Mutating a minibinder against the OCT domain of Obg

The target is the OCT domain of the GTPase Obg from Moorella thermoacetica: VTAPEEEKVTALAPEELTIEREGQVFIVKNPDVERRVAMTYLDNEEAVRRLQVYLKQKGVDDALRRAGAATGAIIRIGKFEFEYVE

The starting design is a helical minibinder of 73 residues: QSAEERALEEIAERLAARFDRAVANGEATRSRLKQMAFNLFYLKNKVEEVGDERLLRFVEDVIARVKEELRRQ

Structure prediction before any mutation:
């Protein structure tokens, strides 16, 4: 009989995406997202375009909207900040 | 002019002013210029979605100036 306490996750679960608030700044917390932003060549337009697609696919836009972010809000992911546009 | 277009224009103007001030004050480090480029590329994609050609040209001009400053570093 498998008890709930013995249940094991044999594959890595997707890391949780959370939005924290620091004043007027919305902080995106997710190790994969933070790593992806950190590894992106920010002065390469195509790399940033691909990053935006990735962020949408990971549900970052939806999470920000649910947290109350509107156009003009400041979003922080890792060390980078930008102004959000819905 | 929609509210969305006005918001994008205000953001674009703030980014341009931030760039100009950084250059004028000697604070346009490679790291800051890369962060500014990221903001501008993000903004450009949104401006393309709304189809405002005048604003798109403005944003492209700011991007070109940031890229030139990066080349000079």
């Amino acid at each position: 009989v498998t008890a709930p306490e013995e249940e094991k996750v044999t594959a890595l679960a997707p890391e949780e995406l959370t939005i924290e608030r620091e004043g007027q700044v919305f902080i995106v917390k997710n190790p994969d997202v933070e790593r992806r932003v950190a590894m992106t060549y920010l002065d390469n337009e195509e790399a940033v375009r691909r990053l935006q697609v990735y962020l949408k696919q990971k549900g970052v836009d939806d999470a920000l909207r649910r947290a109350g972010a509107a156009t003009g809000a400041i979003i922080r992911i890792g060390k980078f900040e930008f102004e959000y546009v819905e | 002019q929609s509210a969305e277009e006005r918001a994008l224009e205000e953001i674009a103007e703030r980014l341009a002013a931030r760039f100009d001030r950084a250059v004028a004050n000697g604070e346009a480090t490679r790291s800051r210029l890369k962060q500014m480029a990221f903001n501008l590329f993000y903004l450009k994609n949104k401006v393309e979605e709304v189809g405002d050609e005048r604003l798109l040209r403005f944003v492209e001009d700011v991007i070109a100036r940031v890229k030139e400053e990066l080349r000079r570093q």

The site on the target spans a loop (L42, D43, N44), a helix (E45, V48, R49, L51, Q52) and a strand running into the chain's end (F82 to E86). The binder lays its second helix across this surface, with its first and third helices at the edges. Every structure and outcome here is a computed prediction, with no experimental check. Each candidate is built from and compared with the parent sequence, meaning the best design so far.

Problem: Binder N45 hydrogen-bonds to target R49 and Q52. Is N45I a gain or a loss for predicted binding?

Solution: Seemingly a gain. Isoleucine gives up the hydrogen bonds and rests against the same residues, which suggests that their long carbon stems suit a nonpolar neighbour. N45I joins the parent sequence.

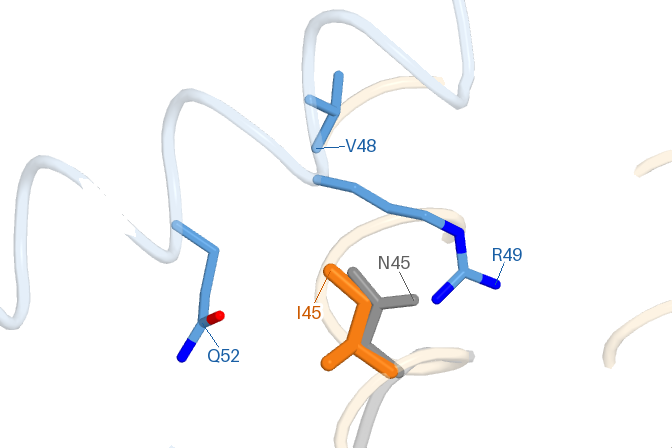
N45I, with the old side chain in gray, the new one in orange and target V48, R49 and Q52 in blue. Throughout, dashed lines are the polar contacts of just the one model drawn; a bond that most other predictions lack is treated as absent in the text.

Problem: Binder F41 lies against target D43, N44, E45 and V48. Would F41W make a stronger or a weaker candidate?

Solution: Far weaker, the prediction says. Tryptophan reaches the same residues, but binder A37 and K44 lose their packing against target D43 and E45, respectively. The larger ring may prop the helix away.

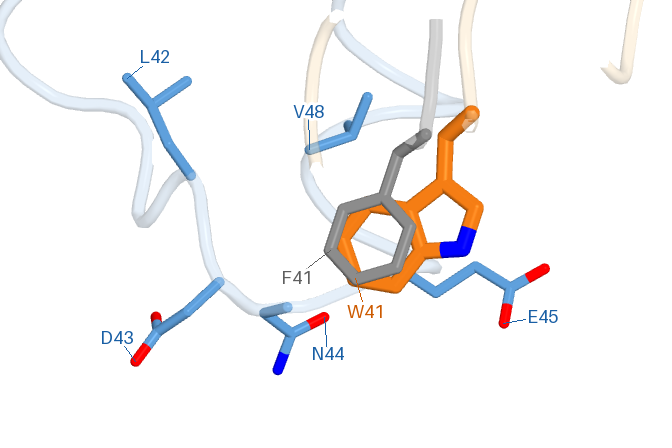
F41W beside target L42, D43, N44, E45 and V48.

Problem: L70, on the binder's third helix, touches target D43. Is L70M expected to enhance or reduce affinity?

Solution: It is expected to do neither. Methionine makes the same contact, apparently an even trade of nonpolar side chains, and the parent sequence stands.

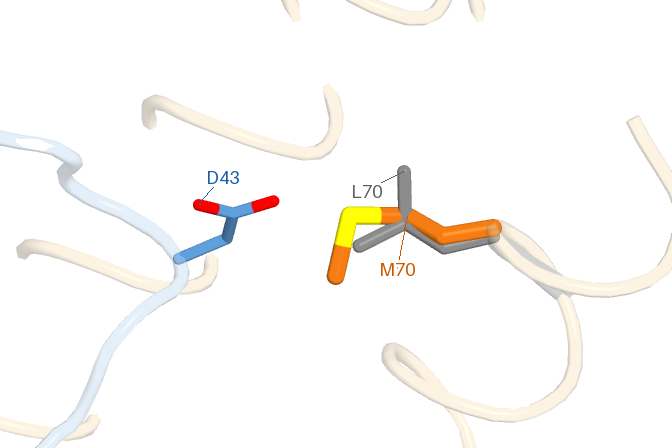
L70M beside target D43.

Problem: Binder E48 forms a salt bridge with target R49, close to the like charge of target E45. Is E48D likely to make the binder stickier?

Solution: No, it is predicted to be less sticky. Aspartate keeps the bridge, while binder F38 gains a backbone hydrogen bond to target L42 and binder K46 comes near the like charge of target K56. The shorter acid may force a less comfortable fit.

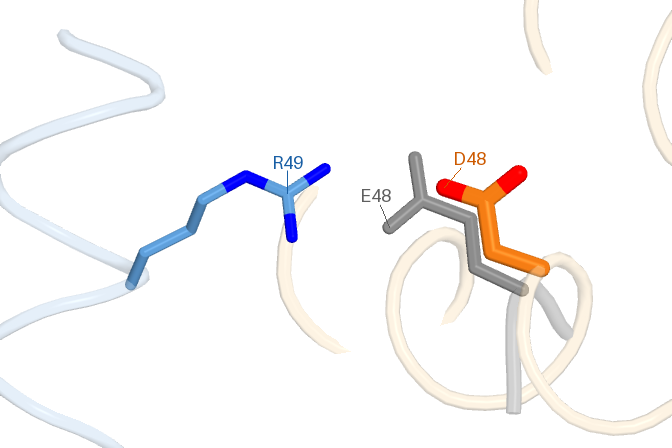
E48D beside target R49.

Problem: What would you expect from E48R, which reverses the charge of that same salt-bridging binder residue?

Solution: Expect weaker binding. Arginine finds no lasting partner, plausibly because target R49 now repels the side chain it once attracted.

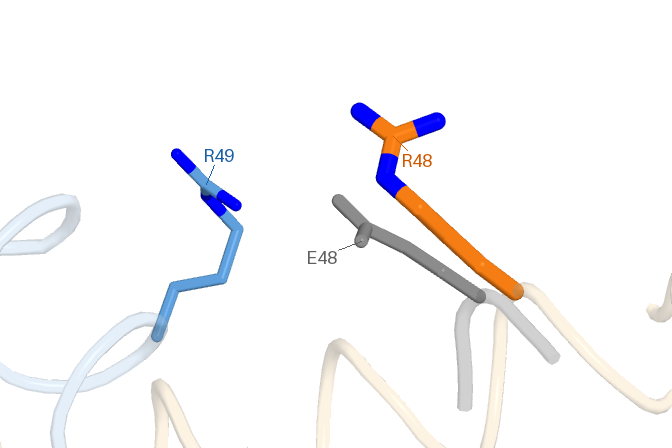
E48R beside target R49.

Problem: Binder K44 lies along target E45 and forms a salt bridge with it, near the positive target R49. Does K44Y improve complementarity?

Solution: No, modelled binding worsens sharply. Tyrosine only grazes those residues. The lost charge pair probably outweighs any relief from repulsion.

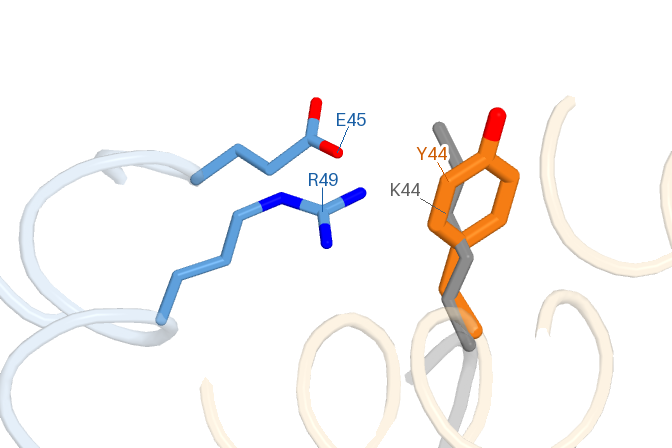
K44Y beside target E45 and R49.

Problem: R18, on the binder's first helix, just brushes target E83. Is R18V a gain or a loss?

Solution: Seemingly a wash for predicted binding. Valine makes no consistent contact, but there was probably little to lose. The parent sequence keeps arginine.

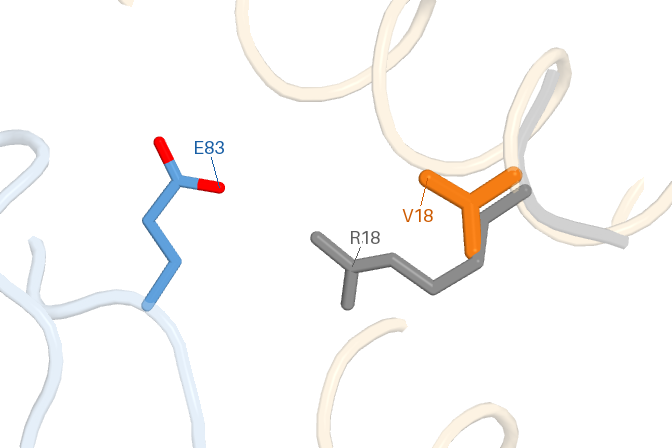
R18V beside target E83.

Problem: Would R18H, at the same binder position skimming target E83, make a stronger or a weaker candidate?

Solution: Neither; it is predicted to be about equivalent and is not kept. Histidine also fails to engage the target, suggesting a peripheral position.

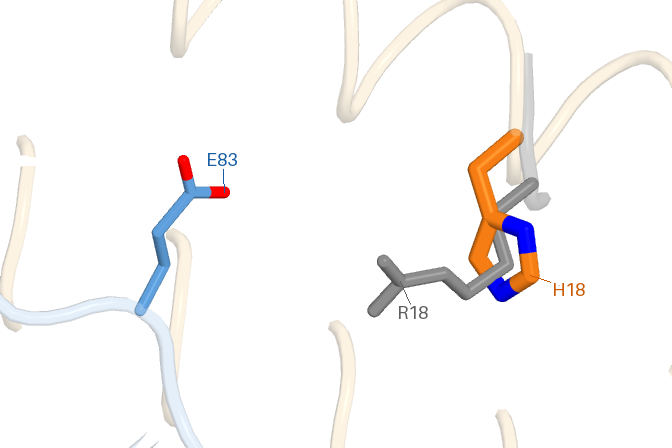
R18H beside target E83.

Problem: Binder A7 grazes target T71, while binder I45 rests on target R49 and Q52. Is A7I/I45V expected to enhance or reduce affinity?

Solution: It is expected to reduce it. Binder I7 still hardly reaches target T71, and binder V45 keeps target R49 but loses Q52. Valine's shorter reach is a plausible cause, though neither mutation is tested alone.

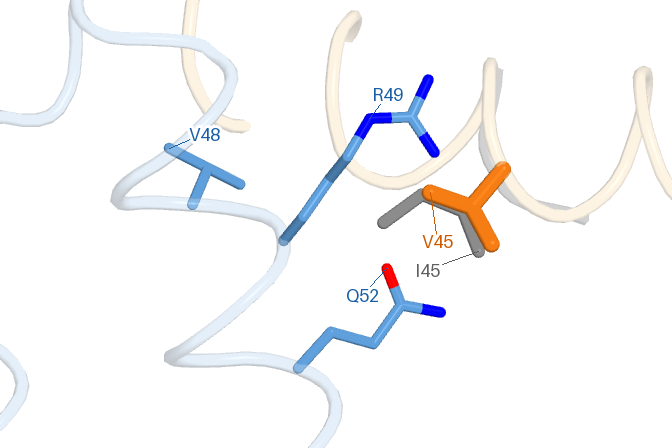
I45V beside target V48, R49 and Q52.

Problem: Binder N39 touches target F82 and hydrogen-bonds to the backbone of target E83, while binder F41 covers target D43, N44, E45 and V48. Is N39Q/F41Y likely to make the binder stickier?

Solution: Yes, it is predicted to be stickier. Glutamine stays against target F82 and bonds to the backbone of target E81, and tyrosine keeps phenylalanine's partners. Binder F38 and K67 also gain hydrogen bonds to the target backbone at L42 and D43, respectively. The binder may sit better against the loop, but the credit cannot be divided between the mutations. Both enter the parent sequence.

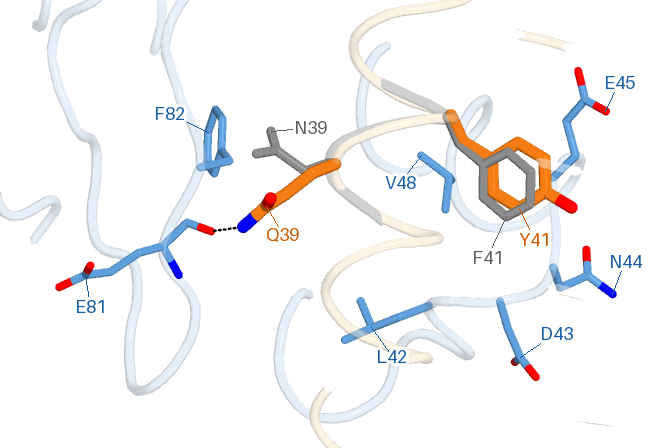
N39Q/F41Y beside target L42 to E45, V48, E81 and F82.

Problem: Binder Y42 and K46 both touch target V85 and hydrogen-bond to its backbone, and the tyrosine also meets target F82. What would you expect from Y42R/K46E?

Solution: Expect much weaker binding. Arginine lies against target Q52 and F82, and glutamate against target V85, but both hydrogen bonds vanish. Together the mutations probably loosen the hold on the target's tail.

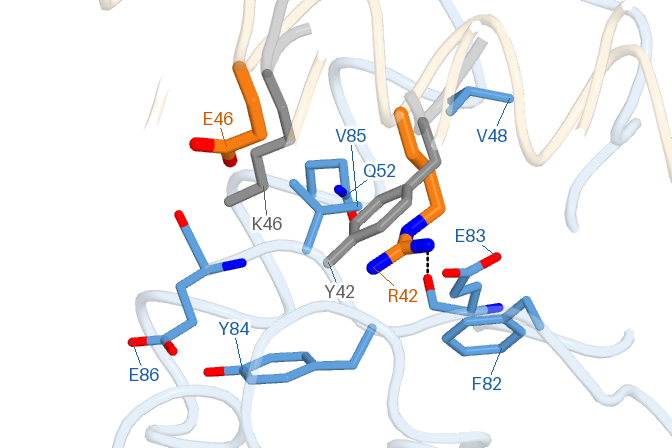
Y42R/K46E beside target V48, Q52 and F82 to E86.

Problem: Binder Q39 bonds to the backbone of target E81 and leans on target F82. Does Q39V improve complementarity?

Solution: No, computed binding is far worse. Valine still touches target F82, but its side chain cannot form hydrogen bonds. The target strand appears to want a polar partner here.

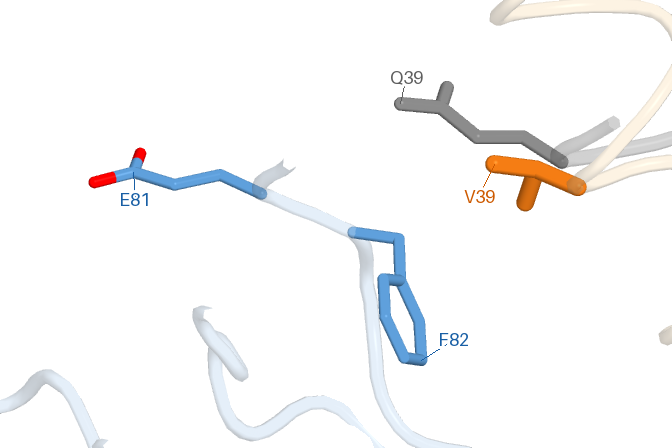
Q39V beside target E81 and F82.

Problem: Binder L70 sits against target D43. Is L70S a gain or a loss for predicted binding?

Solution: Seemingly neither, so leucine stays. Serine loses the contact, binder F38 loses its backbone bond to target L42, and binder Q39 shifts from target E81 to E83. With methionine also tolerated, position 70 seems to contribute little.

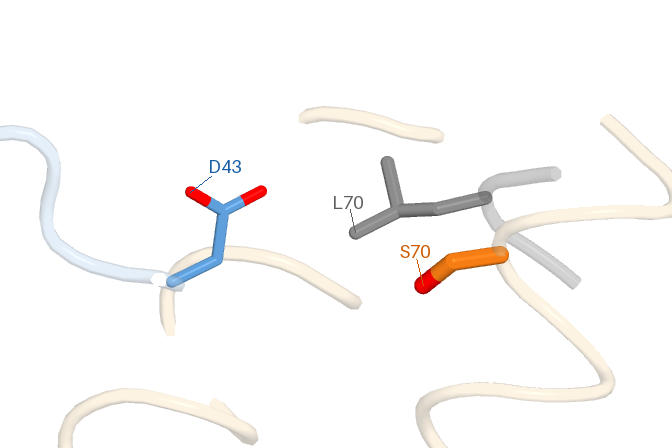
L70S beside target D43.

Problem: E4, early in the binder's first helix, has no regular contact with the target. Would E4R make a stronger or a weaker candidate?

Solution: Stronger, by prediction. Arginine hydrogen-bonds to the backbone of target E86, while binder Q39 moves its backbone bond from target E81 to E83 and packs there too. A long, positive side chain plausibly suits this acidic end of the target. E4R is carried forward.

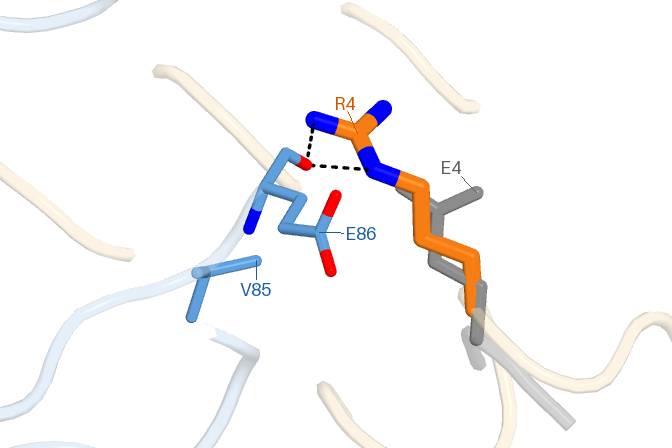
E4R beside target V85 and E86.

Problem: Binder Y42 now nestles among target Q52, F82, Y84 and V85, bonding to the backbone of that valine, which binder K46 also touches. Is Y42I/K46V expected to enhance or reduce affinity?

Solution: It is expected to reduce it. Binder V46 retains target V85, but binder I42 reaches only target V48. Binder L8 and Q39 also slip off target V85 and F82, respectively. Losing tyrosine's ring and hydroxyl is the likely cause, although the pair does not isolate it.

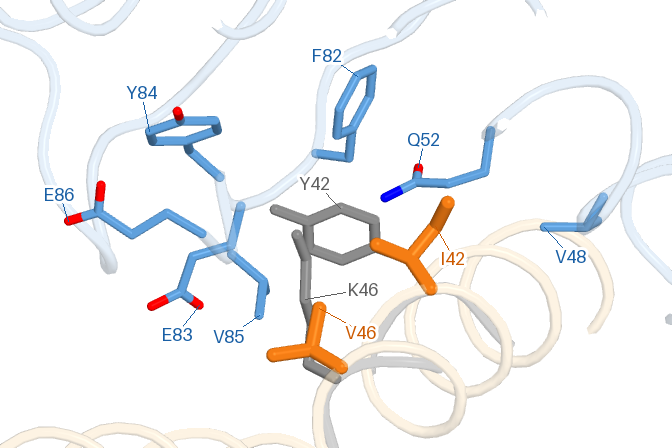
Y42I/K46V beside target V48, Q52 and F82 to E86.

Problem: Binder F38 sits in a nonpolar patch formed by target L42, V48, L51 and F82. Is F38V likely to make the binder stickier?

Solution: No, it is predicted to be far less sticky. Valine meets target L42, V48 and F80 but misses L51 and F82. Binder A37 also leaves target D43, and binder Q39 swings back to target E81. Valine is probably too small to fill the space.

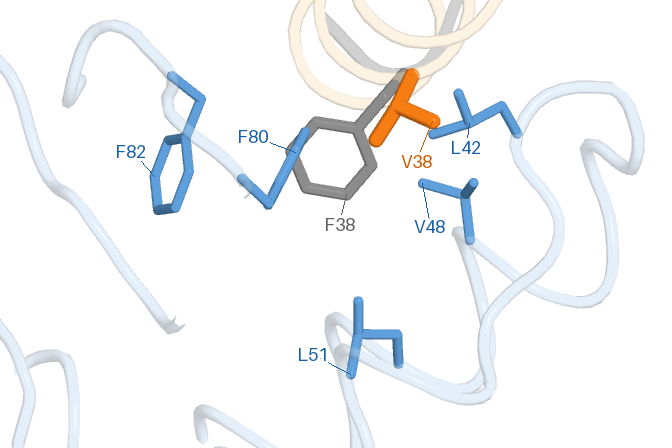
F38V beside target L42, V48, L51, F80 and F82.

Problem: Binder I45 covers target R49 and Q52, and binder E48 pairs with that same arginine. What would you expect from I45G/E48W?

Solution: Expect much weaker binding. Neither new residue holds a contact with the target, so packing and salt bridge disappear together. Glycine may also destabilize the helix, though each mutation's share is unknown.

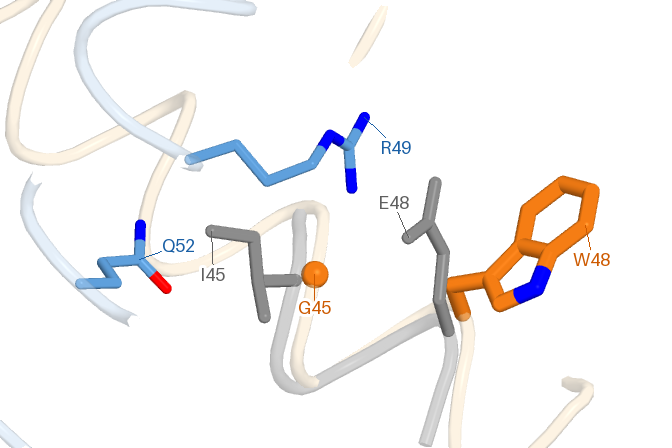
I45G/E48W beside target R49 and Q52.

Problem: Binder K34 lightly brushes target L42 and D43. Does K34F improve complementarity?

Solution: No, modelled binding worsens. The ring settles against target D43, but binder Y42 loses target Y84, and binder Q39 trades target E83 for E81. A bulky nonpolar group may suit this acidic spot less well than lysine does.

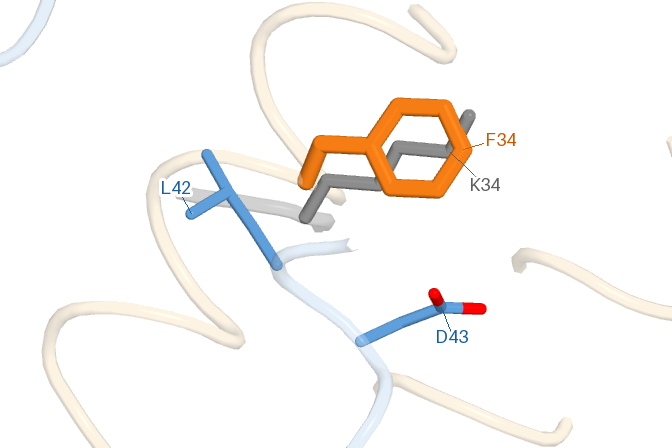
K34F beside target L42 and D43.

Problem: I11, on the binder's first helix, rests on target E83. Is I11V a gain or a loss for predicted binding?

Solution: Seemingly a wash, and isoleucine stays. Valine keeps the contact. Binder K46 picks up target E86 while binder L8 and Q39 lose target V85 and F82, changes that may roughly cancel.

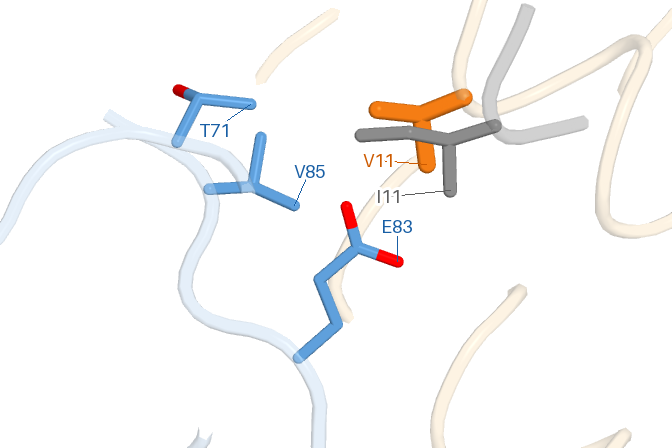
I11V beside target T71, E83 and V85.

The best design overall is E4R/N39Q/F41Y/N45I, which has a confidently modelled interface and is predicted to bind far better than the starting design: QSARERALEEIAERLAARFDRAVANGEATRSRLKQMAFQLYYLKIKVEEVGDERLLRFVEDVIARVKEELRRQ

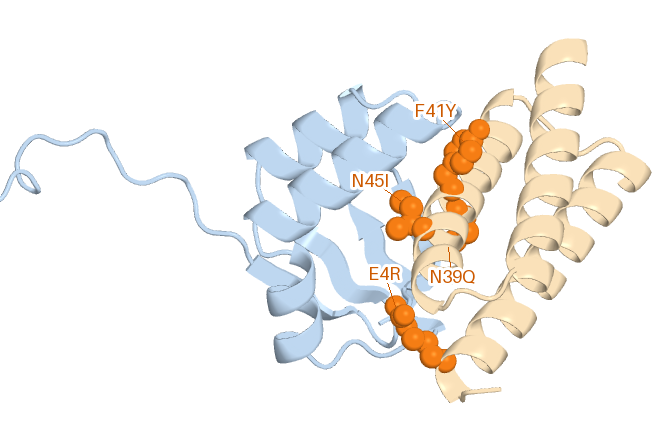
The final complex, with the target in pale blue, the binder in pale orange and the side chains that differ from the start as orange spheres.

The predictions favor a binder whose second helix carries the interface. They want a large nonpolar residue such as F38 against target L42, V48, L51 and F82, and isoleucine at binder position 45 across target R49 and Q52. Binder position 41 accepts phenylalanine or tyrosine. Tyrosine also looks preferable at binder position 42, where it reaches the backbone of target V85, though that evidence comes from paired mutations.

Around this core, the predictions favor well-placed polar groups: binder Q39 bonding to the target strand's backbone, binder K44 pairing with target E45, binder E48 pairing with target R49, and binder R4 reaching target E86. Binder positions 11, 18 and 70 tolerate the substitutions tried. The changes to avoid in the binder are shrinking the core side chains, placing tryptophan at 41 or phenylalanine at 34, removing the hydrogen-bonding group at 39 or the charge at 44, and shortening or reversing the acid at 48.